Interviewer: The target is a MoaF-like domain-containing protein from Bacteroidota, possibly just one domain of it: MKNSLTGKTFLADLGAFKSELFFESENSLVFKIVDGGGPGEQGHTEKVQITISQVRPQVYMVAWKEATGATVTHIEDHENGILYSNATLPDGSFYPMKGTIRIL

The starting binder is a nanobody, numbered sequentially along its chain: QVQLQESGGGLVQPGGSLRLSCAASGSIRKFLQLGWYRQDPGKGRELVALINFLGGTTYAGSVKGRFTISRDNAKNTVYLEMSSLKPEDTAVYYCNAKEGVDINDIEDFWGQGTQVTVSS

Here is the predicted structure of the unmutated complex.
């Protein structure tokens, strides 16, 4: 599936932390924690395999699993610059978040 | 509604150490950020230290290297280890927890505070 995100980098601001999201391909993403990371997490960069679906024009659901076992599901509203992110950590802690997303 | 209870304050000599504890009445895992603030009479509360759910920490410049924030999710407790205490660290210390989904609608919960006094 071709989508309009490939080749672009976005800044996700979820309050507690910020990350840069580089959509490397239609099925891969490289994220980097650029603010709010802990010891060993600040500047942390990871390539993940993503599942991406277009919900409507300029709105995507993006989901992945991280090497730690954490899972992340985004709803990325690029029309309005709104990001919904659900993160579930390996210990089961669940963090639904709403913030902003913008192109860099 | 989670309640926060600080303890561990007291009188200490310059150069001494204290450990503050903040016990929550429920799980602290749900909070995006936890922290310690302090306040002198007649002044606003100032940030001392923060810890977020990723383990990211932030310290005020005046305490960096001397204070350490930590959390124990199993005990639902946040700690502030204070060392090399100075008279200017004298203040009421408040525990804070931030909950919310929306970056624009974050709710703060505060403890009642615990007094730290550093004097000879």
């Amino acid at each position: 599936m071709k989508n309009s995100l490939t080749g672009k980098t976005f800044l996700a601001d979820l309050g507690a932390f910020k990350s840069e999201l580089f959509f490397e391909s239609e099925n891969s993403l490289v994220f980097k924690i650029v603010d709010g990371g802990g010891p060993g997490e600040q500047g942390h960069t990871e390539k993940v395999q993503i599942t991406i679906s277009q919900v409507r024009p300029q709105v995507y659901m993006v989901a992945w699993k991280e090497a730690t076992g954490a899972t992340v599901t985004h709803i990325e509203d690029h029309e309005n610059g709104i990001l919904y992110s659900n993160a579930t950590l390996p210990d089961g802690s669940f963090y639904p978040m709403k913030g902003t997303i913008r192109i860099l | 509604q989670v309640q926060l209870q600080e303890s561990g304050g007291g009188l200490v000599q310059p150069g001494g150490s204290l450990r503050l504890s903040c016990a929550a009445s429920g799980s602290i895992r749900k909070f995006l950020q936890l922290g310690w603030y302090r306040q002198d009479p007649g002044k606003g509360r100032e940030l001392v230290a923060l810890i977020n759910f990723l383990g990211g920490t932030t310290y005020a410049g005046s305490v960096k290297g001397r204070f350490t924030i930590s959390r124990d999710n199993a005990k639902n407790t946040v700690y502030l280890e204070m060392s090399s205490l100075k008279p200017e660290d004298t203040a009421v210390y408040y525990c804070n927890a931030k909950e919310g989904v929306d970056i624009n609608d974050i709710e703060d919960f505060w403890g009642q505070g615990t007094q730290v006094t550093v004097s000879s």

How does it sit?

Designer: Every structure and binding effect here is a computational prediction, with no experimental measurement behind it. The binder's Leu32 in CDR1 and Phe53 in CDR2 rest on the target's Tyr95 and Met97. Phe53 and Leu54 cover target Phe17, while Asn52 hydrogen-bonds to the backbone of target Ala16 and Gly36. In CDR3, Val101 and Ile103 make backbone hydrogen bonds with target Lys98, and Asp102 forms a salt bridge to it. The binder's Arg29 pairs with target Asp91.

Interviewer: With that design as the reference, what does T58D+E99R do?

Designer: It is predicted to be very harmful. Neither binder position, in CDR2 and CDR3 respectively, has a steady target contact beforehand, and the variant has no reliable pose. Contacts don't explain the loss.

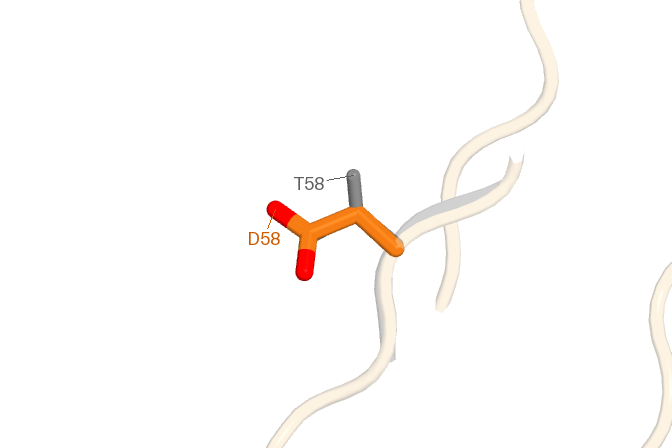
T58D on the earlier design's pose, with the old side chain gray and the new one orange; target residues, blue in close-ups, are too distant to appear. These views use one predicted model apiece and draw its polar contacts as dashes; the discussion ignores those that don't recur across predictions.

Interviewer: And L54P+E99R?

Designer: This too is predicted to be very harmful. Leu54 had covered target Phe17, and now no convincing pose emerges. Proline may distort CDR2, but E99R appears in both variants and could be responsible.

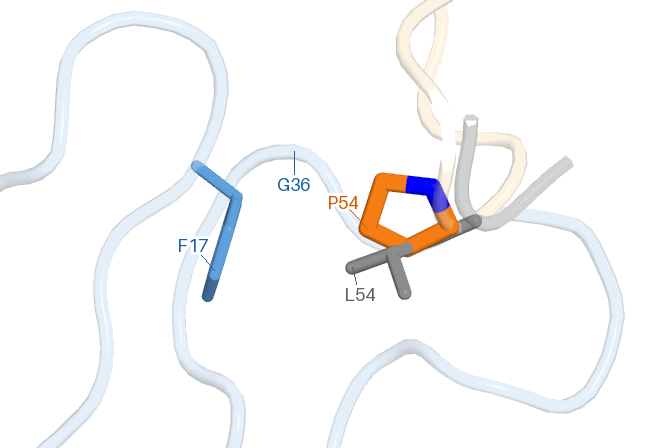
L54P beside target Phe17 and Gly36.

Interviewer: What about L54Y?

Designer: It is predicted to be helpful and becomes the reference. Tyrosine leaves target Phe17 and only grazes Leu89, but the pose shifts. The binder's Leu32 and Gln33 reach target Ala16, and Phe53 reaches Ala87, while Asn52 loses its two hydrogen bonds. The benefit may come from this reseating.

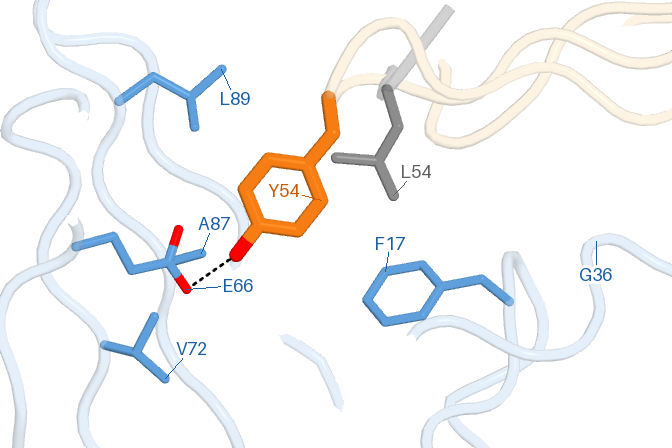
L54Y among target Phe17, Glu66 and Leu89.

Interviewer: In CDR1, how does L32V fare?

Designer: The substitution is predicted to be harmless, with no gain, so the reference stays. Leucine lies against target Ala16, Tyr95 and Met97; the shorter valine just brushes the first two. The pose moves and binder Gln33 loses Ala16. A smaller nonpolar side chain seems tolerable here.

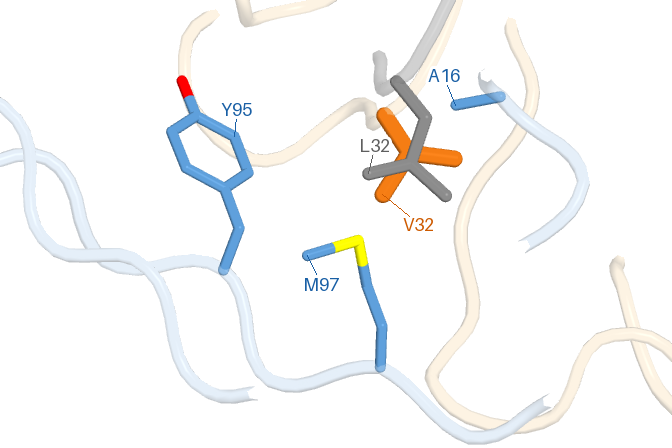
L32V with target Ala16, Tyr95 and Met97.

Interviewer: And N52D in CDR2?

Designer: That is predicted to be severely harmful. Asn52 has no steady target contact in this reference, yet aspartate leaves no dependable pose. Possibly a negative charge is unwelcome near the target's backbone carbonyls and Asp35.

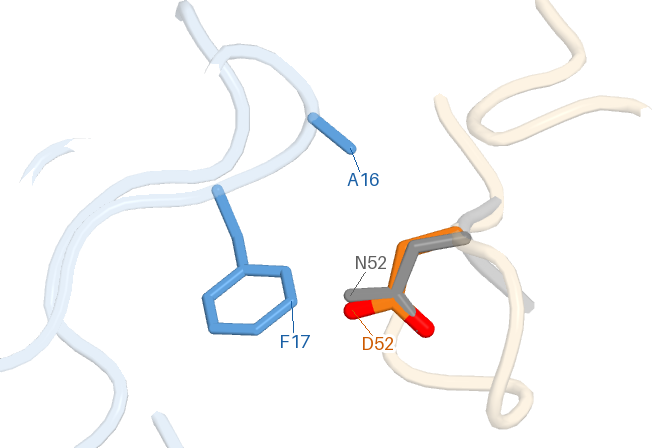
N52D on the earlier design's pose, near target Ala16 and Phe17.

Interviewer: What happens with I103K in CDR3?

Designer: It is predicted to be helpful, and is carried forward. Lysine keeps isoleucine's contacts with target Asp13, Leu14, Gly15 and Gly99, and the backbone bond to Lys98. It adds contact with Thr100 and a salt bridge to Asp13, although binder Gln33 loses its packing on Ala16. Lysine probably suits this spot because its hydrocarbon stem lies along the surface while its charged tip reaches the acid.

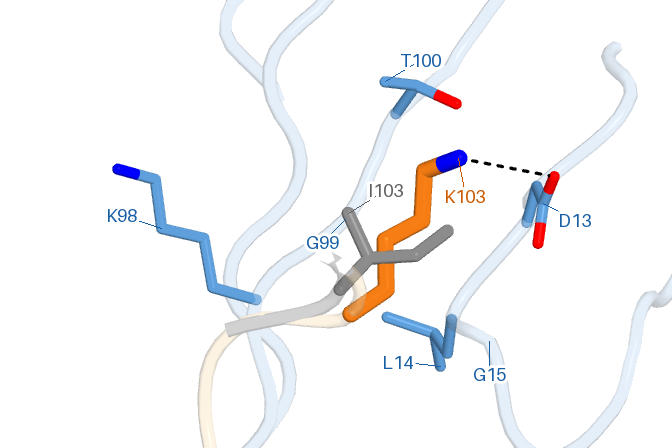
I103K with target Asp13, Gly15, Lys98 and Thr100.

Interviewer: How about F31I+T57S?

Designer: Together they are predicted to be very harmful. Phe31 in CDR1 only skims target Tyr95, and Thr57 in CDR2 skims Glu41, yet the variant has no reliable pose. Such light contacts explain little, and neither substitution can be singled out.

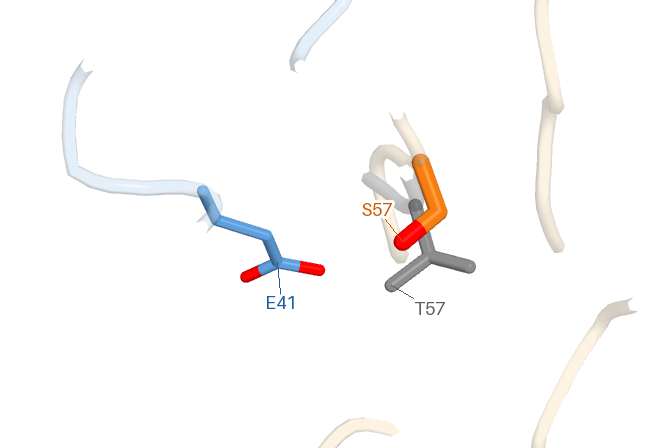
T57S near target Glu41.

Interviewer: And F53Q?

Designer: The change is predicted to be highly harmful. The binder's Phe53 nestles among target Phe17, Ala87, Leu89, Tyr95 and Met97, and with glutamine no credible pose remains. A flexible polar amide is presumably a poor replacement for a ring in this hydrophobic patch.

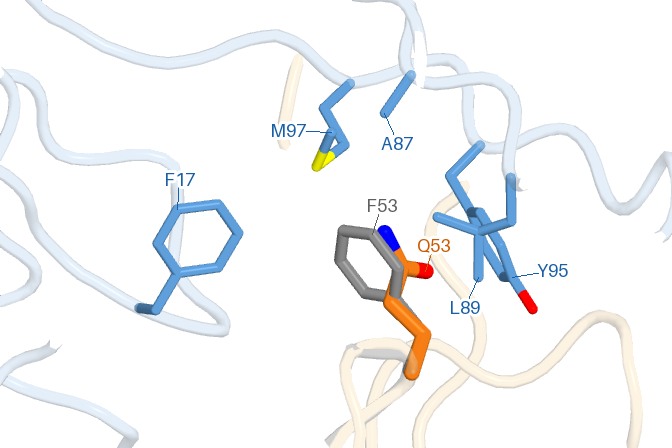
F53Q on the earlier design's pose, amid target Phe17, Ala87, Leu89, Tyr95 and Met97.

Interviewer: What does R29S do in CDR1?

Designer: It is predicted to be harmless, essentially neutral, and the reference keeps arginine. Serine loses the hydrogen bond that Arg29 makes here with target Ser93, but retains the backbone bond to Tyr95. That suggests the long side chain contributes little.

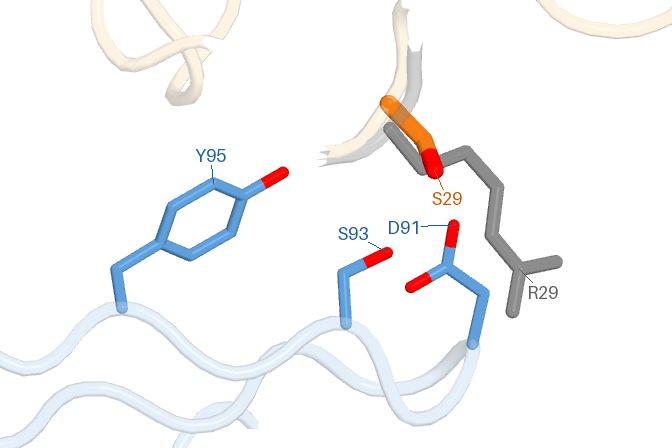
R29S near target Asp91, Ser93 and Tyr95.

Interviewer: And D102F in CDR3?

Designer: This one is predicted to be strongly harmful. The salt bridge to target Lys98 disappears, and phenylalanine settles on Pro96. Binder Asn104 now touches Lys98, but Val101 loses Pro96, Met97 and its backbone bond to Lys98. The aspartate appears to hold its neighbor in place too.

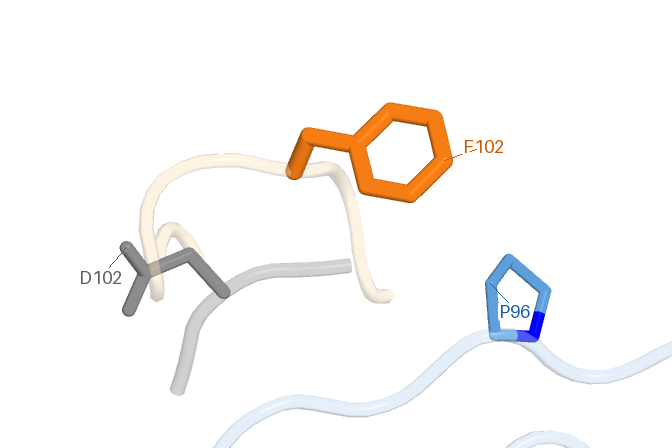
D102F beside target Pro96, with the old binder laid onto the new pose.

Interviewer: What about Y54W+V101D?

Designer: The pair is predicted to be very harmful. In this reference, Tyr54 touches target Leu89 and hydrogen-bonds to Glu66, while Val101 covers Pro96 and Met97. The variant finds no trustworthy pose. Tryptophan may be too bulky, or aspartate may be ill-suited to that nonpolar surface; the effects can't be separated.

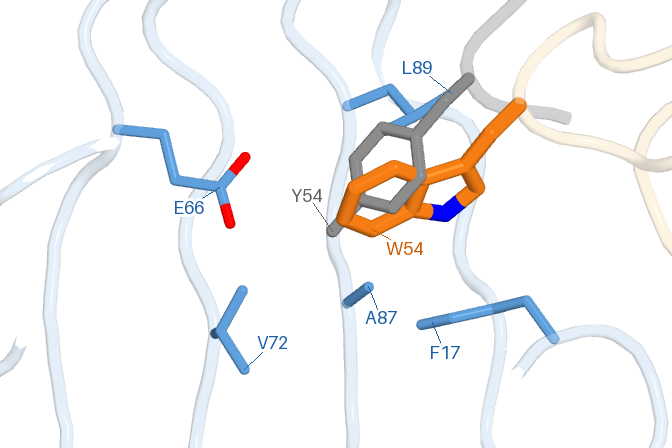
Y54W among target Phe17, Glu66 and Leu89.

Interviewer: How does Q33T+T58K fare?

Designer: It is predicted to be helpful, so both substitutions enter the reference. Binder position 33 trades a hydrogen bond to the backbone of target Ala16 for a light touch. Position 58 goes from grazing Gly36 and Gly38 to grazing Asp35. Lysine may complement that acidic loop, but the contacts don't clearly account for the gain.

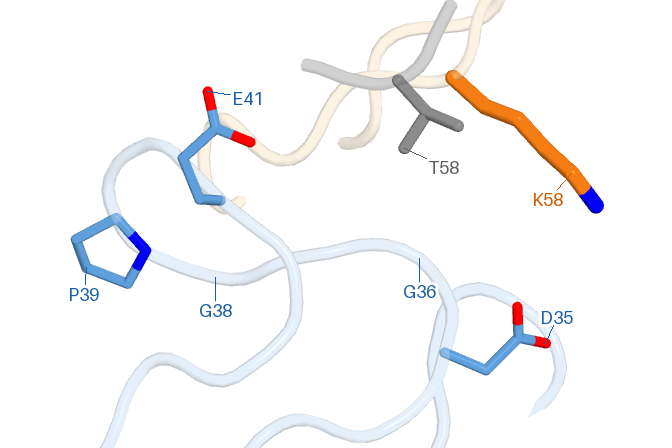
T58K near target Asp35, Gly36, Gly38 and Glu41.

Interviewer: And N52R+Y54F, both in CDR2?

Designer: That combination is predicted to be helpful and becomes the reference. Beforehand, Asn52 is again bonded to the backbone of target Ala16 and Gly36. Arginine bonds to the backbone of Ala16 and Asp35, lies against Phe17, and forms a salt bridge with Asp35. Tyr54 had contacted target Ile33, Gly38, Pro39 and Glu66; phenylalanine, lacking the hydroxyl, gives up the Glu66 hydrogen bond and rests on Phe17. A positive charge at 52 would fit the earlier aspartate result, though neither substitution is isolated.

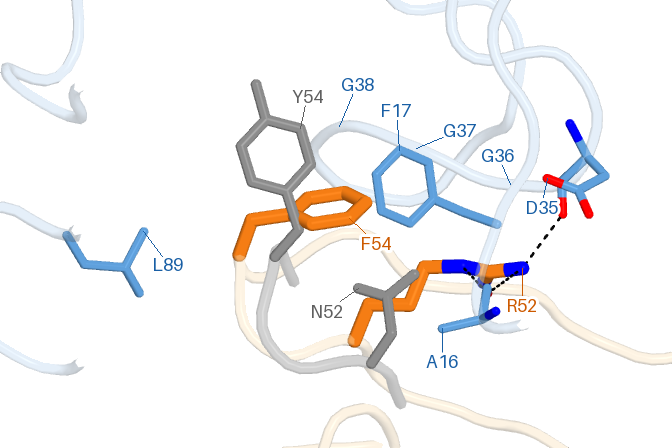
N52R+Y54F with target Ala16, Phe17, Asp35 and Gly36.

Interviewer: What does F31I+D102Y do?

Designer: It is predicted to be severely harmful. Binder position 31 still just brushes target Tyr95. Tyr102 abandons the Lys98 salt bridge for Tyr84, Asn86 and Pro96, hydrogen-bonding to Asn86. The pose shifts: binder Ile106 gains target Gly15, but Arg29 loses Asp91 and Tyr95, and Val101 loses Pro96. This resembles D102F, although F31I may contribute.

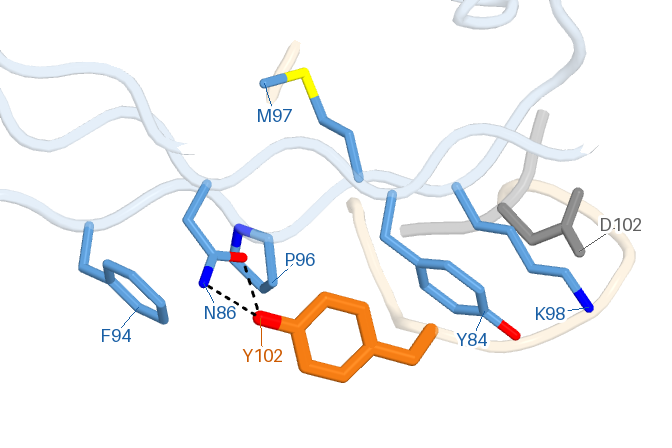
D102Y near target Tyr84, Asn86, Pro96 and Lys98, with the old binder laid onto the new pose.

Interviewer: And L32T?

Designer: Threonine there is predicted to be very harmful. Leucine's packing on target Ala16, Tyr95 and Met97 gives way to no reliable pose. Similarly sized valine was tolerated, so polarity is the likelier problem, though that was in an earlier reference.

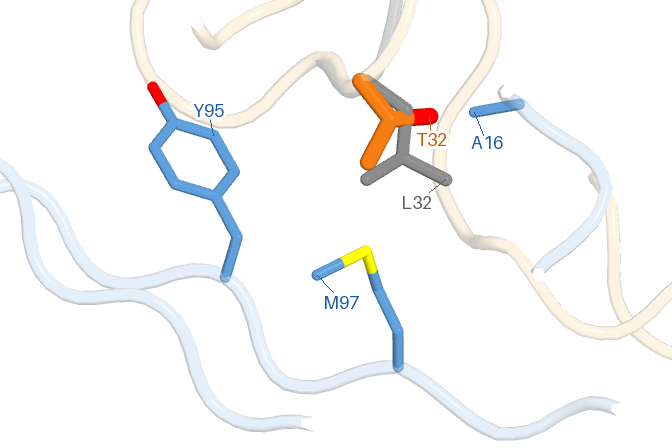
L32T on the earlier design's pose, with target Ala16, Tyr95 and Met97.

Interviewer: How about F31I+L32H?

Designer: These are predicted to be highly harmful. The pose shifts, Ile31 loses the faint contact with target Tyr95, and His32 keeps only Ala16, leaving Tyr95 and Met97. That fits a nonpolar preference at 32, but F31I is never seen alone, so its share is unknown.

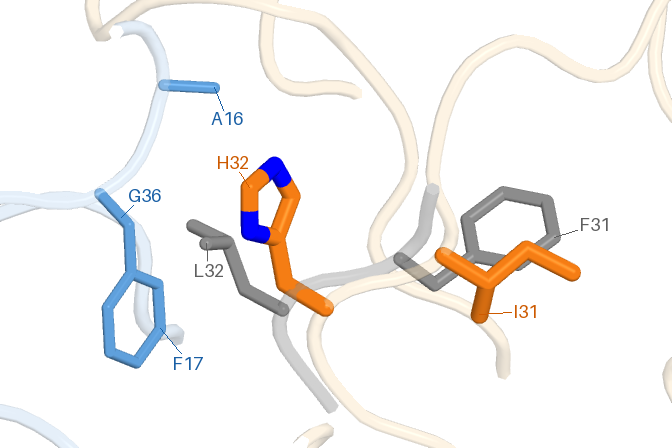
F31I+L32H near target Ala16, Phe17 and Gly36, with the old binder laid onto the new pose.

Interviewer: And T33E+F54V?

Designer: The variant is predicted to be very harmful. Thr33 sits against target Ala16 in this reference, whereas glutamate hardly reaches it. Valine loses Phe54's contact with target Phe17, and binder Phe53 loses Ala87. Reduced hydrophobic packing, added negative charge or both could be responsible.

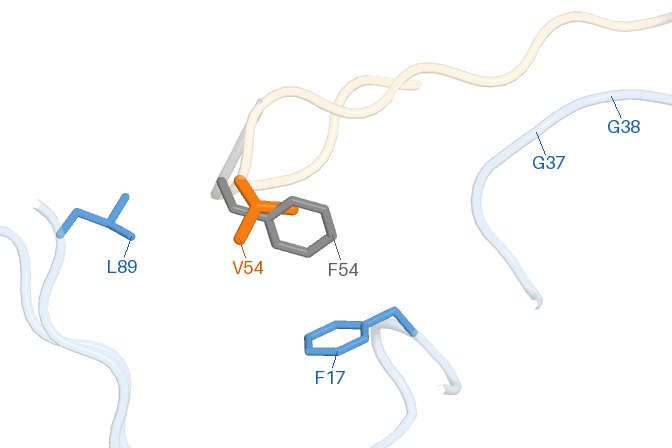
F54V near target Phe17, Gly37, Gly38 and Leu89.

Interviewer: Which design comes out best overall?

Designer: The one carrying Q33T+N52R+L54F+T58K+I103K, predicted to be far better than the start, with a confidently modelled interface. It also shows a backbone hydrogen bond between binder Thr57 and target Gly37, and a salt bridge from framework Lys64 to target Glu41.

Its sequence is: QVQLQESGGGLVQPGGSLRLSCAASGSIRKFLTLGWYRQDPGKGRELVALIRFFGGTKYAGSVKGRFTISRDNAKNTVYLEMSSLKPEDTAVYYCNAKEGVDKNDIEDFWGQGTQVTVSS

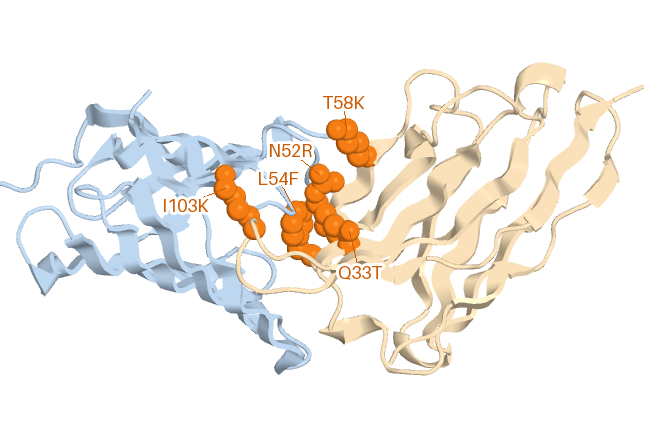
The whole final complex, with the target pale blue, the binder pale orange, and side chains that differ from the start as orange spheres.

Interviewer: So what does this target want from a binder?

Designer: The predictions favor a hydrophobic center with matched charges around it. On the binder, that means phenylalanine at 53 against target Phe17, Ala87, Leu89, Tyr95 and Met97, a nonpolar side chain at 32, and phenylalanine or tyrosine at 54. In CDR3, they favor keeping Val101 and the backbone bonds to target Lys98, with aspartate at 102 facing that lysine and lysine at 103 facing Asp13. Arginine at 52 complements target Asp35, though its support, like that for Thr33 and Lys58, comes from paired substitutions. Position 29 tolerates serine.

They disfavor polar side chains at 32 or 53, aspartate at 52, and aromatic rings at 102. F31I and E99R also warrant caution, since both appear only in pairs predicted to be harmful.